Our target is a semialdehyde dehydrogenase NAD-binding domain-containing protein from Leotiomycetes: MTSVALVGATGLVGSQLLATLLSHPSISSVHSLSRRQPTGTSPKLQPLVSSETAQWSTQLSSIAPPPSIFFSALGTTRGAAGSFEAQRLIDYDLNLALAQAAKASGVKVYVLVSSGGANPHSVLGYPKMKGELEEAVKALDFEHTVILRPGLLVGDRQESRPAEFVVRKIAGFAGALSNGLKDFWAQDDDVVGRAAVSAGLQALEGKGPKVSVVGQSDIVRLGRTEWKA

And here is our starting design, an 83-residue minibinder: MSEEEIERVKEDVKEIYKLLKKMEKELLEEGYSPSEIVDILREAQDIIEKRLMGNAVYLDFFQEFRDEFMEEVEEDMEEVEKQ

Here is the predicted structure of the unmutated complex.
Amino acid sequence: MTSVALVGATGLVGSQLLATLLSHPSISSVHSLSRRQPTGTSPKLQPLVSSETAQWSTQLSSIAPPPSIFFSALGTTRGAAGSFEAQRLIDYDLNLALAQAAKASGVKVYVLVSSGGANPHSVLGYPKMKGELEEAVKALDFEHTVILRPGLLVGDRQESRPAEFVVRKIAGFAGALSNGLKDFWAQDDDVVGRAAVSAGLQALEGKGPKVSVVGQSDIVRLGRTEWKA
Amino acid sequence: MSEEEIERVKEDVKEIYKLLKKMEKELLEEGYSPSEIVDILREAQDIIEKRLMGNAVYLDFFQEFRDEFMEEVEEDMEEVEKQ
Repeated sequence: MTSVALVGATGLVGSQLLATLLSHPSISSVHSLSRRQPTGTSPKLQPLVSSETAQWSTQLSSIAPPPSIFFSALGTTRGAAGSFEAQRLIDYDLNLALAQAAKASGVKVYVLVSSGGANPHSVLGYPKMKGELEEAVKALDFEHTVILRPGLLVGDRQESRPAEFVVRKIAGFAGALSNGLKDFWAQDDDVVGRAAVSAGLQALEGKGPKVSVVGQSDIVRLGRTEWKA
Repeated sequence: MSEEEIERVKEDVKEIYKLLKKMEKELLEEGYSPSEIVDILREAQDIIEKRLMGNAVYLDFFQEFRDEFMEEVEEDMEEVEKQ
């Protein structure tokens, strides 16, 4: 039975990751770091709620014994954060600080939901930032580091009806504009969440390389094709 | 990622914004008010941004054009209100 910690449970992937962990027979407890109470109920859920994100590293370090796996689906958008600088404070600074706290606490496996196109040498700000984060967390030298690079995500049950209609029309035309976008656009957030859990548990069992980069095809394999509920 | 692939992504994002712009007319025809349309299109951008988080290059270009697009929508809706 495995104890885990999770940050970013309110996002598209993060909410599916949380739901998957709470229903998984191998998971005994899930410590969720969040600003507000996470959705769902389960005796396994142990929320670490603070509106002050600066306290999250301390909350993570306080878990005793340390969780075996730390999952991060933490991220925001420029629209939500207000600026690229504000986005970086969350996506890079806070994310890295939490990974550092997890390593120092004795966490063995780190699982990061990253992004396709992450590249620390990119001339583009966001791909560069994601690539720099990937390099920084690899350097922390967890026993296993798993980096998922999903494609474009599908599904958001919390969307308003008119905006959801607009997005669906755009998605339909985007597939017609580019044949590559059709396959790329179809990455389900529940499949990504399940792949993260599968890859994390396999790494904890000592399977796979010290650093594993899990792309879209491996995400589908782990989260759908080979997934055992 | 090659320079050709990056340029393709940029063009894809420009096309997404052209489609979003066309939605102004469709939303007016559905009976939404100018202020509702501004809010709906802003929310649609937020949804798209969340979905693009899986690909950093798409997200980067989409976010880069966001403010200019919303300024255009707000100007268009101000013109509708004057009518």

The binder's first two helices lie against a target helix bearing Ala163, Val166 and Ile170. The turn into its third helix meets the target's Ser115 and Gly116, and that helix continues past Leu124, Tyr126 and Arg78. Every structure and binding effect we discuss is a computed prediction, with no experiment behind it. Substitutions are always in the binder, and the partners they touch belong to the target.

We begin with M23Y, E49N, M53T and F61M. Met23 rests on Phe165, Val166 and Lys169, Glu49 hydrogen-bonds to Thr77 and Gly79, Met53 lies along Gly75 to Thr77, and Phe61 touches Leu124. This candidate is predicted to bind far less avidly than the start. No reliable complex emerges, though the shorter side chains at 49 and 53 may fall short of the target's Thr77 loop.

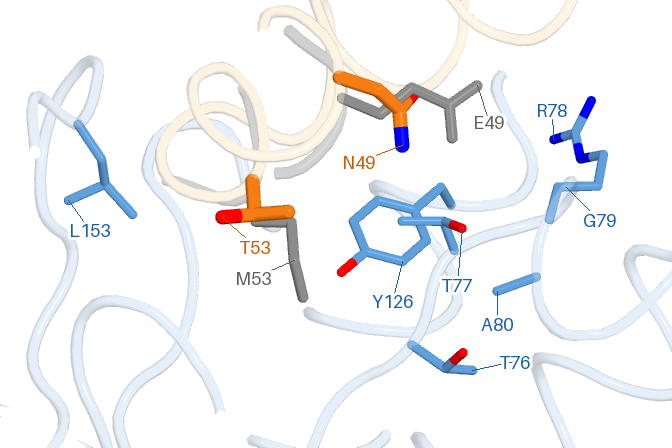
M53T and E49N near the target's Thr76, Thr77 and Gly79, with old side chains gray, new ones orange and target residues blue. Only one of the repeated predictions is pictured each time, with dashes for its possible hydrogen bonds; the text follows the consensus of the predictions, so the two can differ.

Next come E26Q and L27F in the first helix, where Glu26 forms a salt bridge with Lys169 and Leu27 touches Val166. The pair is expected to lower affinity. Phe27 reaches both Pro162 and Val166, but neutral Gln26 only grazes Phe165, so the lost charge pair may be the cost.

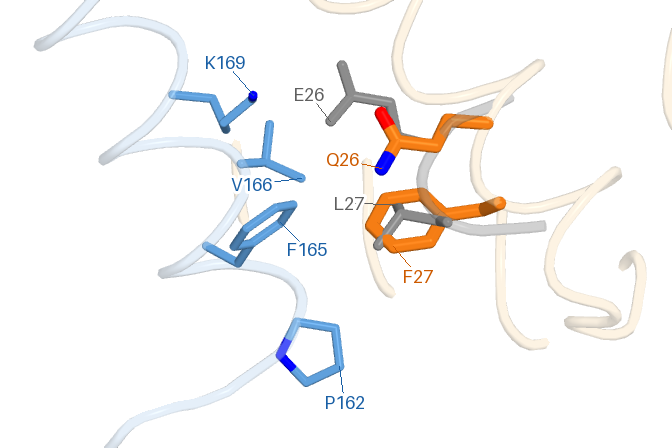
L27F and E26Q beside the target's Pro162, Val166 and Lys169.

Now take E15D, L20F, I40T and G54E. Glu15, Leu20 and Ile40 touch Leu177, Ile170 and Pro162, respectively, while Gly54 hydrogen-bonds through its backbone to Ser115 and Gly116. This candidate likely ranks far below the start, and its placement is uncertain. Glycine can fit where a charged side chain cannot, which makes position 54 one suspect.

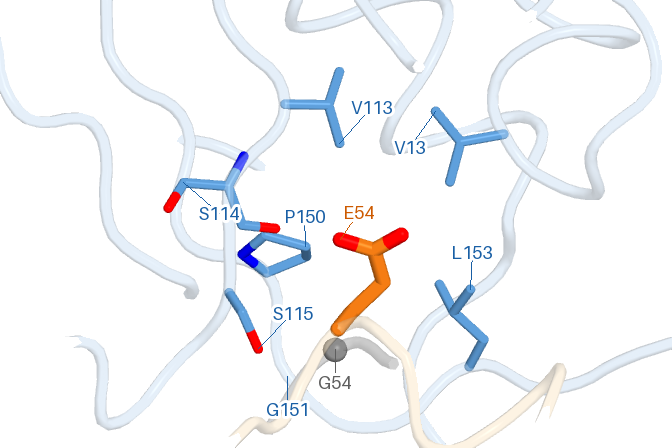
G54E among the target's Ser115, Pro150 and Gly151.

I40V and G54L revisit two of those positions, trimming the side chain against Pro162 and enlarging the residue beside Ser115. Predicted affinity is reduced. The complex is again uncertain, and crowding at 54 would explain both results, although position 40 changes both times too.

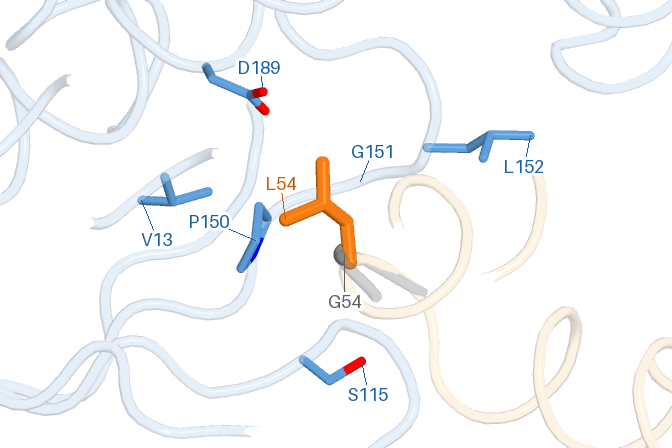
G54L beside the target's Ser115, Gly151 and Leu152.

Consider R8P, E43K, I47R and Q63M. Arg8 grazes Ser178, Glu43 hydrogen-bonds to Ser160, Ile47 lies on Glu159, Ala163 and Val167, and Gln63 bonds to Arg78 and Gln87. This candidate is predicted to bind much more weakly. Without a dependable structure, we can only suspect the proline in a helix, or the added positive charges near the target's Arg161.

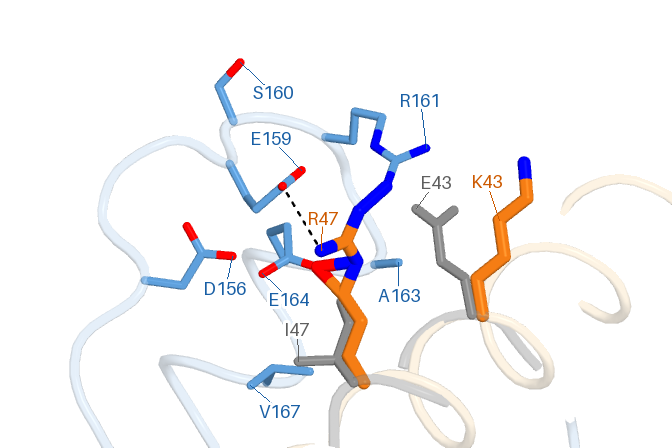
I47R and E43K facing the target's Ser160, Arg161 and Val167.

Another candidate combines R8F, I47P, E49Y and L59F. The old residues sit by Ser178, Val167, Thr77 and Tyr126, in that order. These substitutions are expected to lower affinity sharply, and no convincing arrangement appears. Proline lacks the backbone hydrogen that a helix needs, so it may disrupt the binder's second helix.

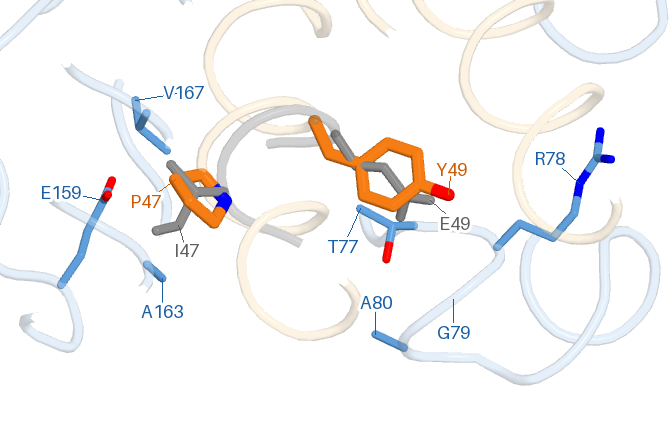
I47P and E49Y near the target's Ala163, Val167 and Thr77.

With E43L and E64K, we replace the hydrogen-bond partner of Ser160 and a glutamate that skims Arg78. The binder likely ranks below the start. It docks differently, with Leu43 on Leu152 and Val166 and Lys64 without a steady partner. Perhaps the polar bonds at 43 help set its orientation.

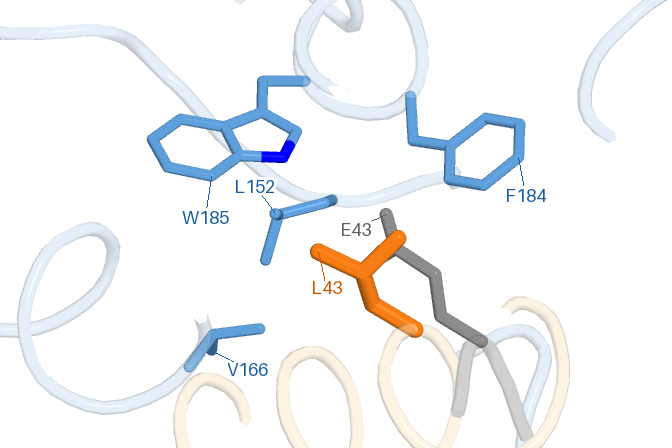
E43L with the target's Leu152, Val166 and Phe184, the old binder laid onto the new pose.

Now for I16T, L52V, A56W and Y58L. Ile16 touches Ile170, Leu52 touches Leu152, Ala56 nestles against Tyr126 and Pro127, and Tyr58 covers Leu181 and Phe184. Predicted affinity is greatly reduced, with no trustworthy complex. Three nonpolar contacts may be weakened while tryptophan overfills the space at 56.

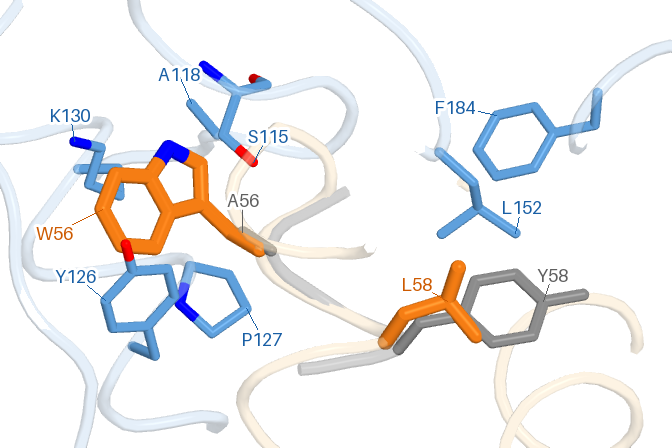
A56W and Y58L laid onto the earlier pose, near the target's Tyr126, Pro127 and Phe184.

E15D, L20I, I47F and Y58M alter the residues on Leu177, Ile170, Val167 and the Leu181–Phe184 patch. This candidate is predicted to bind less avidly than the start. Asp15, Ile20 and Phe47 keep most of the old partners, but Met58 finds none, suggesting that the tyrosine ring matters.

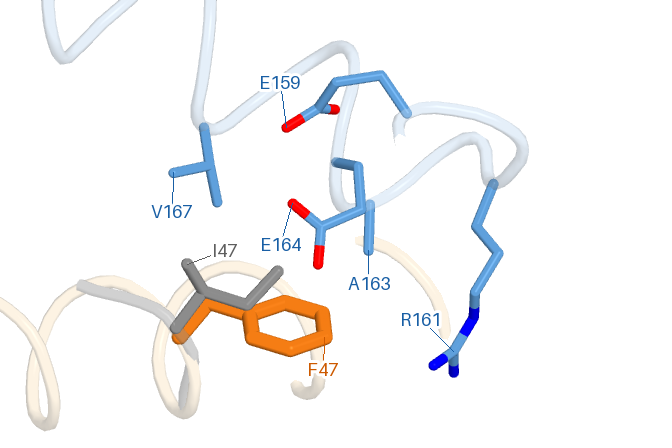
I47F against the target's Ala163 and Val167.

A56Y and R66F put rings into the third helix, where Ala56 bonds through its backbone to Ser115 and Gly116, and Arg66 touches Gly79. The pair is expected to cut affinity steeply. The binder has no clear placement, as we might expect if position 56 has little room.

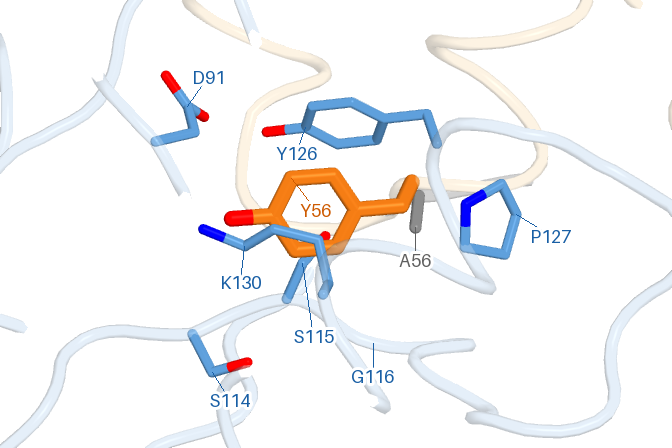
A56Y laid onto the earlier pose, among the target's Ser115, Tyr126 and Lys130.

Then we have I47H, L52V, A56I and F61M, at the contacts with Val167, Leu152, Pro127 and Leu124. This candidate likely ranks far below the start, again without a reliable complex. All the larger residues at 56 have accompanied steep losses, though none is tested alone.

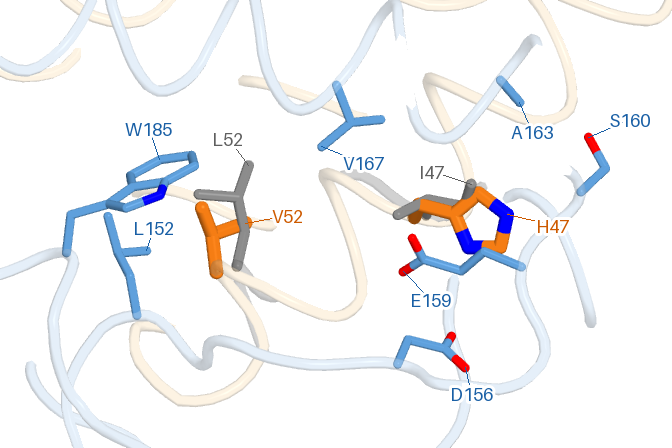
I47H and L52V laid onto the earlier pose, near the target's Leu152, Ala163 and Val167.

Turn to L19E, R51M, L52F and Q63L. Leu19 touches Ile170 and Phe173, Arg51 bonds backbone to backbone with Leu153, Leu52 touches Leu152, and Gln63 bonds to Arg78 and Gln87. Predicted affinity is about unchanged, so we keep the start. Glu19 and Phe52 retain their partners, and Met51 keeps the backbone bond. Hydrogen bonds vanish at 63 and 49, possibly offset by new packing on Ile170, Phe173 and Ala174.

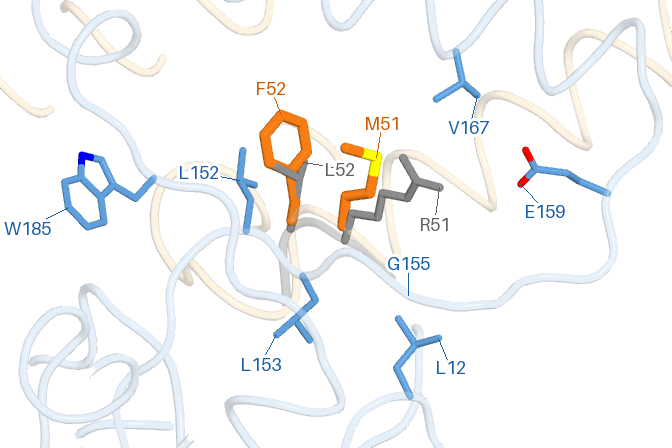
R51M and L52F beside the target's Leu152, Leu153 and Trp185.

Next are M1E and K50E. Met1 has no steady partner, and Lys50 only brushes Leu12, Thr77 and Leu153. This candidate is predicted to bind far more avidly, and it becomes the best design so far. Glu1 hydrogen-bonds to Asn119 and Ser122, while Glu50 packs against Leu12 and pairs with Arg157, despite the like charge of nearby Glu159. Two nearly idle positions gain partners, and either could account for the gain.

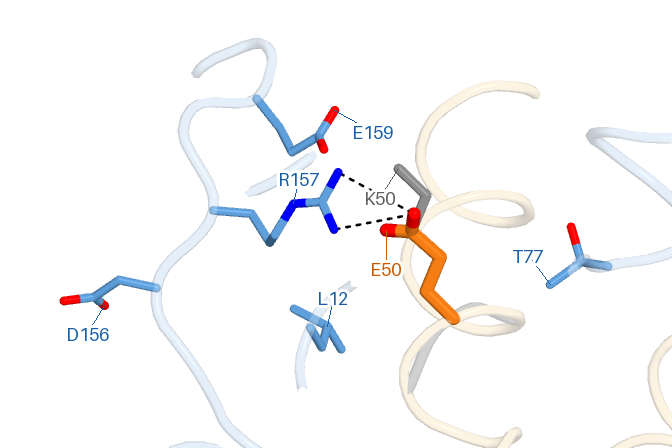
K50E near the target's Leu12, Arg157 and Glu159.

On that background we make E15L, M23E, Q63S and E78A. Glu15 touches Leu177, Met23 lies on Phe165, Val166 and Lys169, Gln63 bonds to Arg78 and Gln87, and the binder's Glu78 has no steady contact. The set is expected to raise affinity, and we carry it forward. Leu15 gives Leu177 a nonpolar neighbor, and Glu23 keeps Val166 while forming a salt bridge with Lys169. These matches plausibly outweigh the hydrogen bonds that Ser63 gives up.

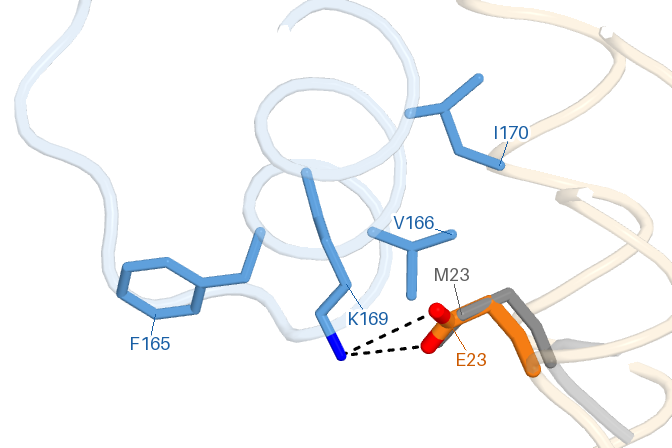
M23E beside the target's Val166 and Lys169.

We add M53Q, V57I, L59A and F61L. Met53 lies along the Thr77 loop, Val57 touches Pro127, Leu59 touches Tyr126, and Phe61 touches Leu124. The binder likely ranks above the best design so far, so all four stay. Gln53 hydrogen-bonds to Tyr126 and the Thr76 backbone, Ala59 still touches Tyr126, and Ile57, Leu61 and the unchanged Ile6 gather on Leu124. The new amide and this nonpolar cluster may both help.

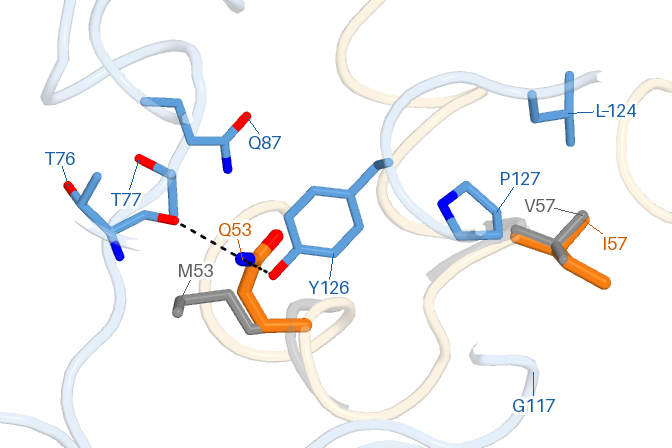
M53Q and V57I near the target's Thr76, Leu124 and Tyr126.

Now consider L15F and Y58V. Leu15 touches Ala174 and Leu177, while Tyr58 packs against Leu152 and Leu181 and bonds to the Gly180 backbone. Predicted affinity is reduced relative to the best design so far. Phe15 reaches Leu177 and Leu181, but Val58 only grazes Leu152, again pointing to the value of tyrosine.

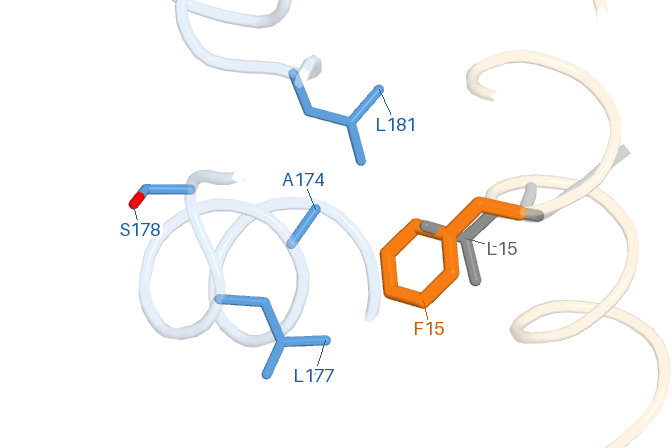
L15F beside the target's Ala174, Leu177 and Leu181.

E43I and G54V replace a glutamate now paired with Arg161 and the glycine bonded to Gly116. This candidate is predicted to bind less avidly than the best design so far. Val54 keeps the backbone bond and presses on Pro150, Gly151 and Leu152, but the binder shifts. Ile43 moves to Ser178, and the first helix loses contacts with Leu177 and Leu181. Added bulk, the lost salt bridge, or both could be responsible.

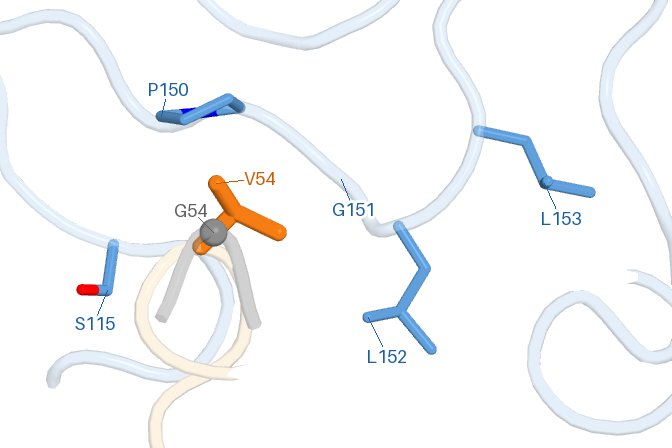
G54V against the target's Pro150, Gly151 and Leu152.

The best design overall carries M1E, E15L, M23E, K50E, M53Q, V57I, L59A, F61L, Q63S and E78A. It has a confidently modelled interface and is predicted to bind far better than the start: ESEEEIERVKEDVKLIYKLLKKEEKELLEEGYSPSEIVDILREAQDIIEERLQGNAIYADLFSEFRDEFMEEVEEDMAEVEKQ

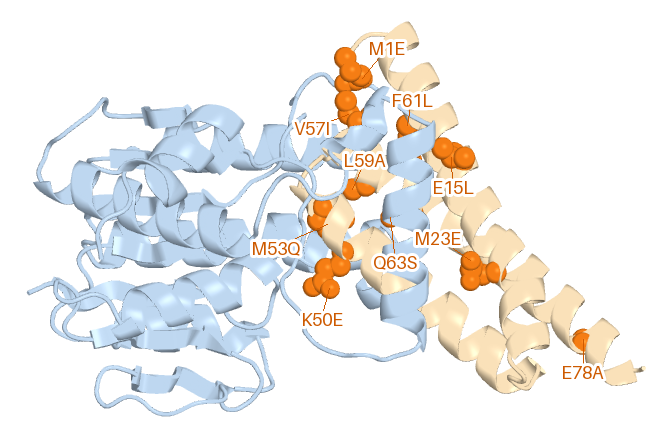
The whole final complex, with the target pale blue, the binder pale orange and side chains that differ from the start as orange spheres.

So what does this target want? Remembering that substitutions always came in groups, the predictions favor nonpolar binder residues at 15, 20, 40 and 47 along the target surface from Pro162 to Leu177, and at 57 and 61 around Leu124. They favor tyrosine at 58, glutamine at 53, and glutamates at 1, 23, 43 and 49, facing Asn119, Lys169, Arg161 and Thr77. Glutamate is also favored at 50, although its bridge to Arg157 is absent from the final model.

They argue against prolines within the helices, removing the acid at 26 or 43, and giving up the ring at 58. Above all, they favor keeping Gly54 and Ala56 small, so that the binder's backbone can lie close against the target's Gly116.